Researcher: The target is a DUF6984 domain-containing protein from Segatella oulorum: MRSNRKLFKGEIDLIEYLAAEAGYPLHKGWNETIRAYPITKDRIGTIALLINGDKVNLQQESFDIASCKFIDEDNVEVVAYLLVDMNKILCELDLWKVDDSPIIKIPSKEYFNKVPLIE

The starting nanobody, numbered sequentially like the target, is: QVQLVETGGGLVQTGGSLRLSCKASGRTSRIRDMGWFRQAPGKERDFVAKIIVALGTTTYADSVKGRFTISRDNASNMVYLLMNNLKPEDTAVYYCAALLRGTGIFSPDNPDTYWGQGTQVTVSS

Modelled complex:
């Protein structure tokens, strides 16, 4: 059963890193107004970002604004993407572990490396 | 809505070289894997090589390692397969393939895989 929740520390770190790479401003306390809605069944995975009690809209168009990578505890690479909706509002953090196994842990942000977006 | 178009096939003698090209067009921003499969007459479509688009990491079938090189040009959305030291057993229709994020495993069995129409490679003895 999926329900919204507070962001995990690692998710906050990823969003801050990706927003900075995109030049997307985040106000102080931004993470207090955003809830995570898990899109996948794994504990760490792709999440919809819900602002101020908004309901999830899985049908909305979304667009990558930045991507990065990290290495999971089992030495497998994970690619992370930050997305906005048509109004340029954050709507999704998309995580892909390249062997499709479950993500074990998002590391400290000093272990993130930027990945150029594909255009 | 991704279209893939292959070019570069042809007839070549044993020991020769060819370079296949694949142009991706349409909604390409969500492509995570691009690569090549091949199908000889009467056989299943076999994996040849892939590239993880975000990372540049390449993977090859054992039968082509050291002879084939996959590469990608970000600026043109082109993926290449340089085939050196070709053998008669490399004779097949070569298909470019792409998979979008969130649609599963890069495989001919995945119904969400995008395919080109194929280009024939014939290696004469």
């Amino acid at each position: 059963m999926r329900s919204n929740r507070k962001l995990f520390k690692g998710e906050i770190d990823l969003i801050e890193y990706l927003a900075a790479e995109a030049g997307y401003p985040l106000h102080k306390g931004w993470n207090e107004t955003i809830r995570a809605y898990p899109i996948t069944k794994d504990r760490i995975g792709t999440i919809a970002l819900l602002i101020n009690g908004d309901k999830v809209n899985l049908q909305q168009e979304s667009f990558d604004i930045a991507s990065c990578k990290f290495i999971d505890e089992d030495n497998v690479e994970v690619v992370a993407y930050l997305l906005v909706d048509m109004n340029k509002i954050l709507c999704e953090l998309d995580l892909w572990k390249v062997d499709d196994s479950p993500i074990i842990k998002i590391p400290s942000k000093e272990y993130f490396n930027k990945v150029p977006l594909i255009e | 809505q991704v279209q893939l178009v292959e070019t570069g096939g042809g007839l070549v003698q044993t020991g020769g070289s060819l370079r296949l090209s694949c142009k991706a067009s349409g909604r390409t921003s969500r492509i995570r894997d691009m690569g090549w499969f091949r199908q000889a007459p009467g056989k299943e479509r076999d994996f040849v090589a892939k590239i993880i688009v975000a990372l540049g990491t390449t993977t090859y079938a054992d039968s082509v390692k050291g002879r084939f090189t996959i590469s990608r040009d970000n600026a043109s959305n082109m993926v290449y397969l340089l085939m050196n030291n070709l053998k008669p057993e490399d004779t097949a229709v070569y298909y470019c393939a792409a998979l979008l994020r969130g649609t599963g495993i890069f495989s001919p069995d995945n119904p969400d895989t995008y395919w080109g129409q194929g280009t024939q490679v014939t290696v004469s003895s």

Modeller: All structures and binding outcomes here are computational predictions, not experimental measurements.

Researcher: What does the first candidate, D33→E/G104→A, do?

Modeller: The modelled interface improves, making this the running best. In CDR1, the longer E33 rests against target W96, which D33 only grazes, while CDR3 position 104 stays marginal. The pose shifts: binder R30 gains salt bridges to target E92 and D94, while binder R32 and R101 lose theirs to target D100 and D64, respectively. Neither mutation can be credited separately.

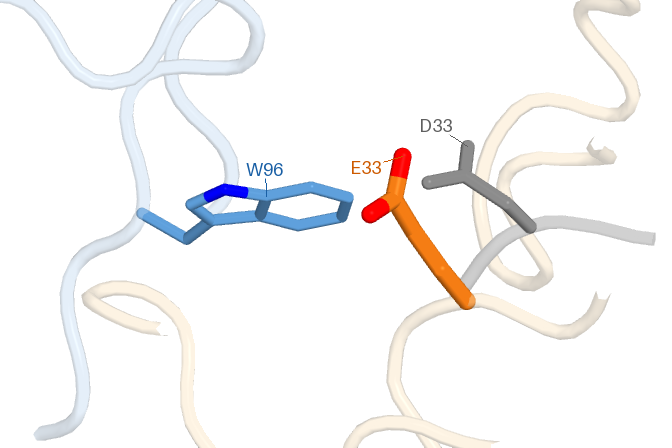
D33→E beside target W96, with the old side chain gray, the new one orange and target residues blue. Dashes in these pictures mark polar contacts in a single prediction; the text counts only contacts that most of the models share.

Researcher: What about S29→V in CDR1?

Modeller: It is disfavored by the calculation. Serine brushes target F63 and D64, whereas valine only skims target E119. Losing a small polar side chain may matter, but such faint contacts explain little.

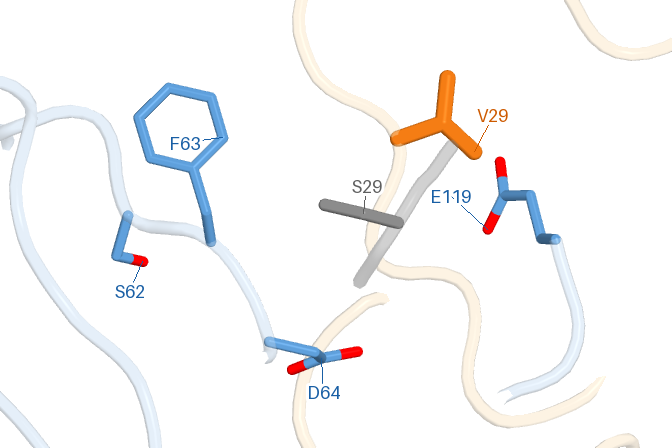
S29→V with target S62, F63, D64 and E119.

Researcher: And R101→N in CDR3?

Modeller: That is predicted to strengthen binding and becomes the running best. Arginine's salt bridge to target E92 disappears, and asparagine makes no lasting contact, so the local contacts don't explain the gain. Perhaps a shorter, neutral residue lets neighboring side chains settle better.

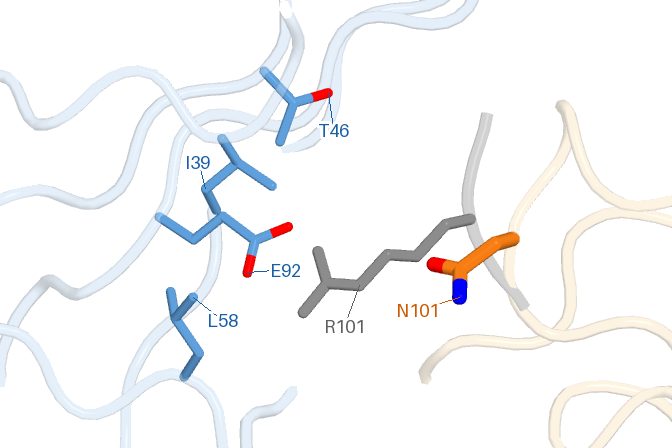
R101→N with target I39, T46, L58 and E92.

Researcher: How does S29→G/L55→D fare?

Modeller: The modelled interface deteriorates sharply, leaving no reliable pose. In the running best, S29 now lies against target F63 and hydrogen-bonds to the backbone of target D64, while L55 in CDR2 covers target E77 and V79. Glycine removes a hydroxyl, and aspartate would put negative charge beside a glutamate and a hydrophobic valine. Either could be responsible.

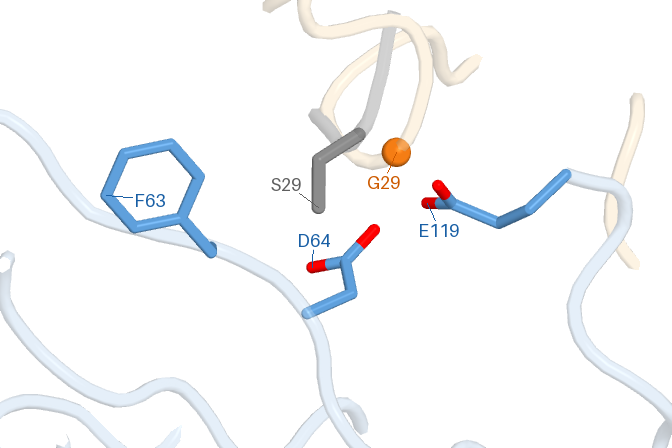
S29→G laid onto the earlier design's pose, with target F63, D64 and E119.

Researcher: What happens with E33→Y?

Modeller: It is predicted to weaken binding, so E33 stays. Tyrosine keeps the contact with target W96 and even adds a hydrogen bond to the backbone of target V98. The contacts don't account for the decline, a reminder that an extra hydrogen bond guarantees nothing.

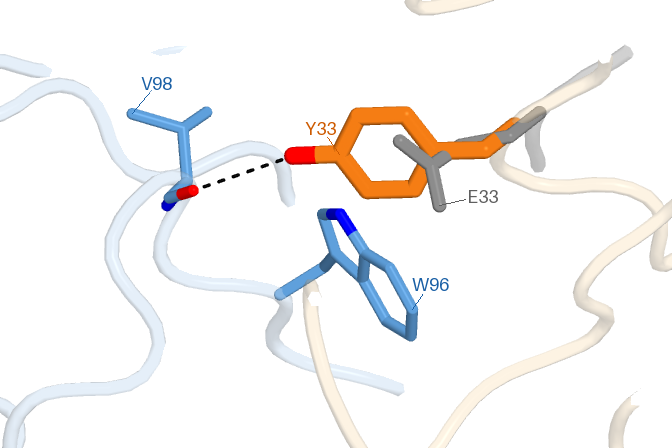
E33→Y with target W96 and V98.

Researcher: What about T103→H in CDR3?

Modeller: The modelled interaction gets stronger, and this is the new running best. Threonine scarcely reaches target W96 and D100. Histidine nestles against target T40 and W96 and hydrogen-bonds to target T46 and the backbone of target L95. Its flat, polar ring probably suits a site offering both an aromatic surface and hydrogen-bonding partners.

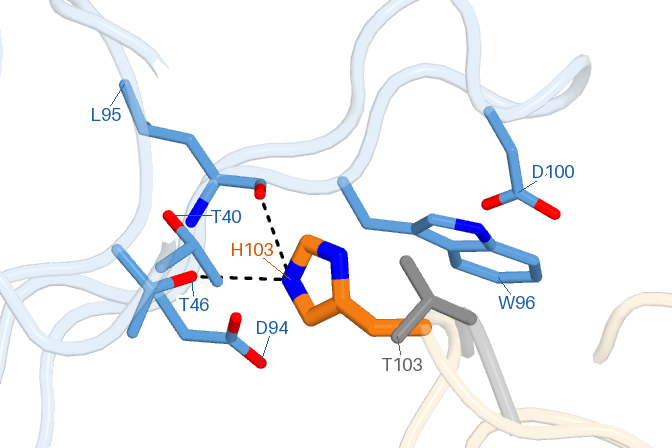
T103→H with target T40, T46, D94, L95, W96 and D100.

Researcher: How does R32→K/G102→V compare?

Modeller: It is strongly disfavored by the calculation, and no dependable pose emerges. In the running best, R32 in CDR1 forms salt bridges with target D64 and D94 while lying against target Y81 and W96. In CDR3, the backbone of G102 hydrogen-bonds to target W96. Lysine changes the shape of the charged group and valine could restrict the loop, but this candidate cannot separate those effects.

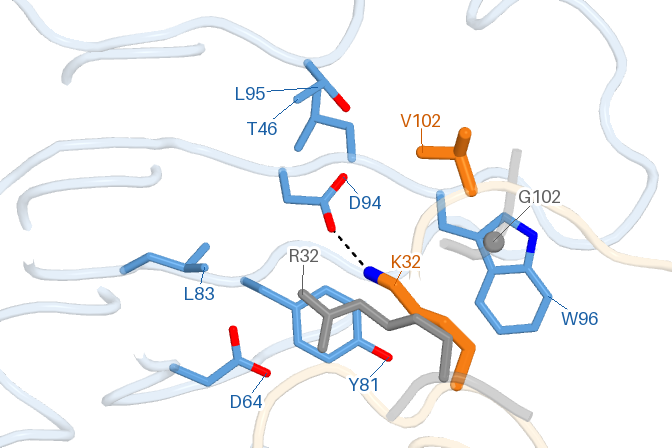
R32→K/G102→V with target T46, D64, Y81, L83, D94, L95 and W96.

Researcher: And R32→K/H103→T?

Modeller: The prediction is for much weaker binding. Lysine retains target Y81, W96 and D94 but loses the bridge to target D64. Threonine gives up histidine's packing and hydrogen bonds, merely grazing target D100. The pose also moves, costing binder S29 and R30 their hydrogen bonds to target D64, and binder V53 its contact with target I118.

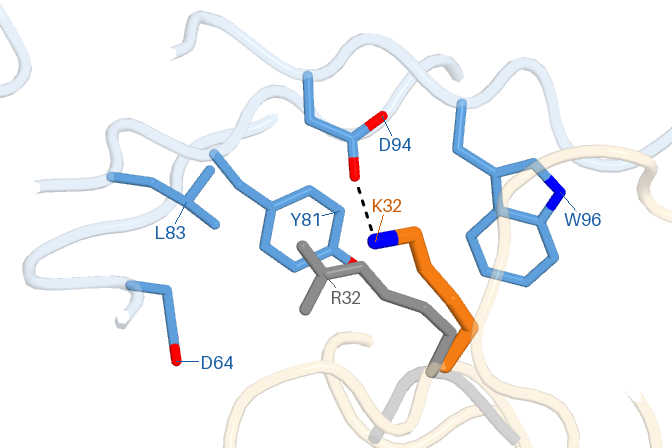
R32→K with target D64, Y81, L83, D94 and W96.

Researcher: What does R32→K do alone?

Modeller: It is predicted to be very harmful, with no trustworthy pose. Positive charge is preserved, so charge alone seems insufficient. Arginine's broad, flat guanidinium group can span two carboxylates and lie against aromatic rings, which lysine's compact amine probably cannot match. This mutation could by itself account for the declines in both preceding candidates.

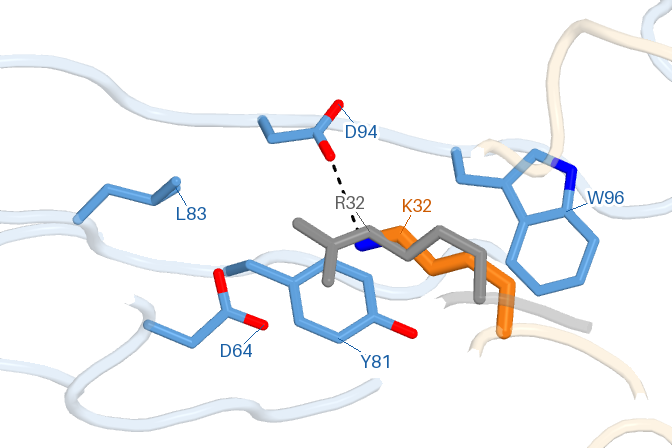
R32→K with target D64, Y81, L83, D94 and W96.

Researcher: What about N101→R?

Modeller: The modelled interaction gets far weaker. Unlike asparagine, arginine engages the target, touching I39 and T46 and forming a salt bridge with E92. Binder R30 also gains a bridge to target D94. Yet hydrogen bonds vanish between binder R30 and target D64, binder G102 and target W96, and binder H103 and target T46. The long side chain seems to make its contacts at its neighbors' expense.

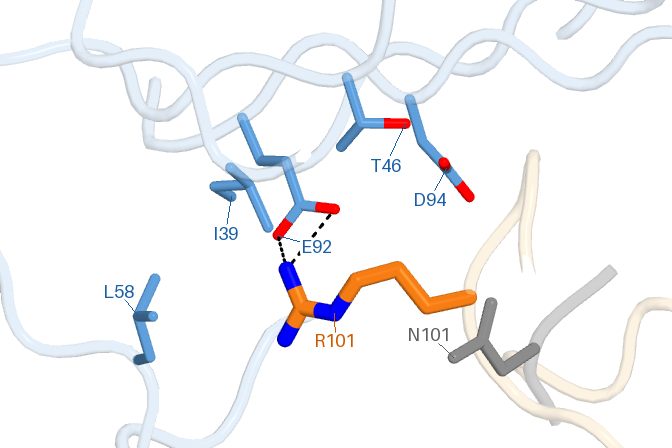
N101→R with target I39, T46, L58, E92 and D94.

Researcher: And the combination R32→K/N101→R?

Modeller: The calculation disfavors it heavily. In a shifted pose, R101 takes over target D64, D94 and Y81, formerly R32's partners, leaving K32 with only target W96. Binder R30 gains a hydrogen bond to the backbone of target S62, but binder R27 loses its packing against target E61, and binder S29 lets go of target F63 and D64. Supplying the arginine from CDR3 apparently cannot preserve CDR1's fit.

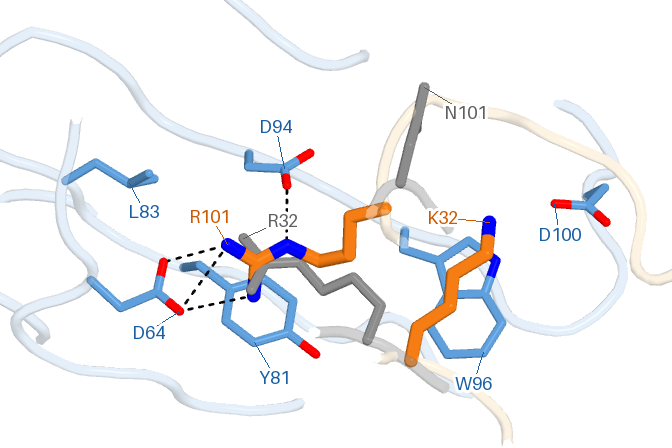
R32→K/N101→R with target D64, Y81, L83, D94, W96 and D100.

Researcher: How about R32→K/I105→S?

Modeller: Predicted binding weakens greatly, and the pose is too uncertain to interpret. I105 in CDR3 has no persistent target contact to lose, whereas R32 holds the target's two aspartates and two aromatic rings. The lysine, damaging on its own, is the likely cause.

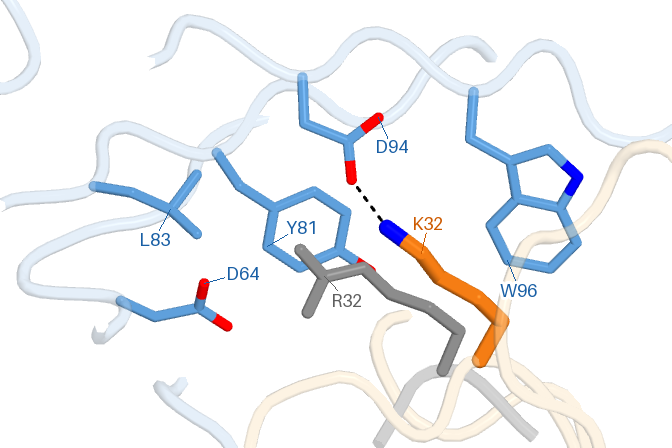
R32→K with target D64, Y81, L83, D94 and W96.

Researcher: What does H103→L do?

Modeller: The modelled interface deteriorates. Leucine still touches target T40, but loses target W96 and the hydrogen bonds to target T46 and L95. Hydrophobic bulk appears to be an incomplete substitute for a ring that also hydrogen-bonds.

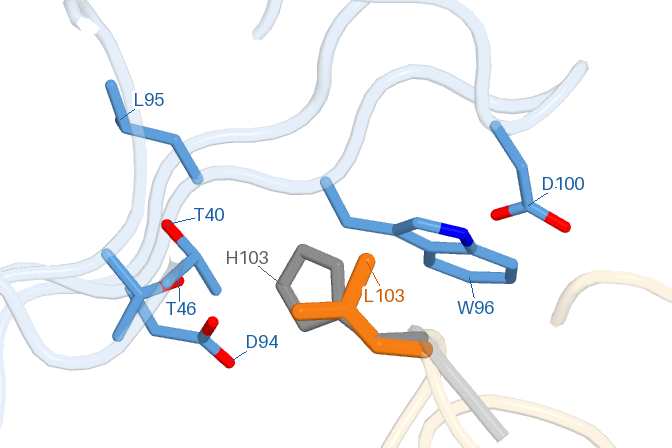
H103→L with target T40, T46, D94, L95, W96 and D100.

Researcher: And I105→S alone?

Modeller: It is predicted to be harmless but no real help, so the running best keeps isoleucine. Neither side chain steadily touches the target, which probably explains why such a different residue is tolerated.

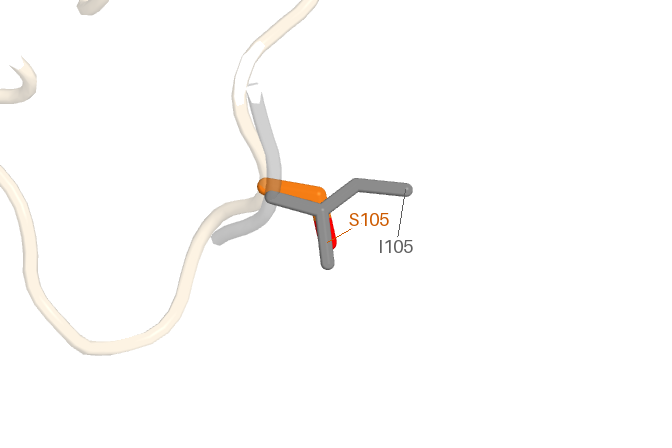
I105→S, with no target residue close enough to be drawn.

Researcher: What about N101→R/I105→S?

Modeller: The modelled interaction becomes much weaker. S105 stays clear of the target, while R101 reaches target D64, D94 and Y81 in a shifted pose. Binder S29 loses target F63, and both it and binder R30 lose their hydrogen bonds to target D64. Given the single mutations, arginine is the likely cause, here perhaps competing for the site that binder R32 uses.

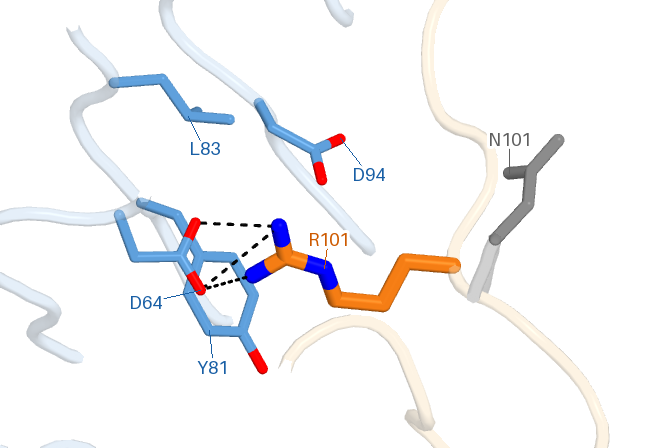
N101→R with target D64, Y81, L83 and D94.

Researcher: Which design comes out best overall?

Modeller: The one carrying D33→E/R101→N/T103→H/G104→A. Its modelled interface is confident and far better than the start's. Its sequence is: QVQLVETGGGLVQTGGSLRLSCKASGRTSRIREMGWFRQAPGKERDFVAKIIVALGTTTYADSVKGRFTISRDNASNMVYLLMNNLKPEDTAVYYCAALLNGHAIFSPDNPDTYWGQGTQVTVSS

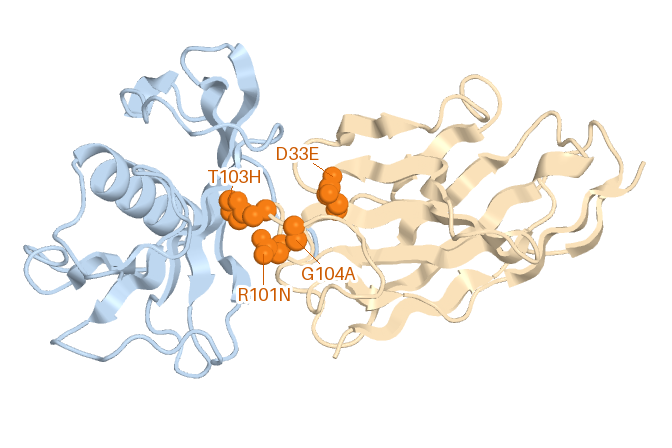
The final complex, with the target pale blue, the binder pale orange and side chains that differ from the start as orange spheres.

Researcher: So what does this target want from a binder?

Modeller: The predictions favor arginine at binder position 32, bridging target D64 and D94 beside Y81 and W96. They also favor a polar ring, histidine, at 103, reaching target T40, T46, L95 and W96, and asparagine over arginine at 101. Serine is preferred to valine at 29, and glutamate to tyrosine at 33.

Support comes from binder R27 and R30, pairing with target E61 and E92, and from the backbone of binder G102 at target W96. CDR2's hydrophobic I52, V53, A54 and L55 cover target W96, V98, I118 and V79. None of these supporting positions is tested alone, while position 105 tolerates serine.

The calculations argue against lysine at 32, threonine or leucine at 103, and new salt bridges that come at the cost of the surrounding hydrogen bonds.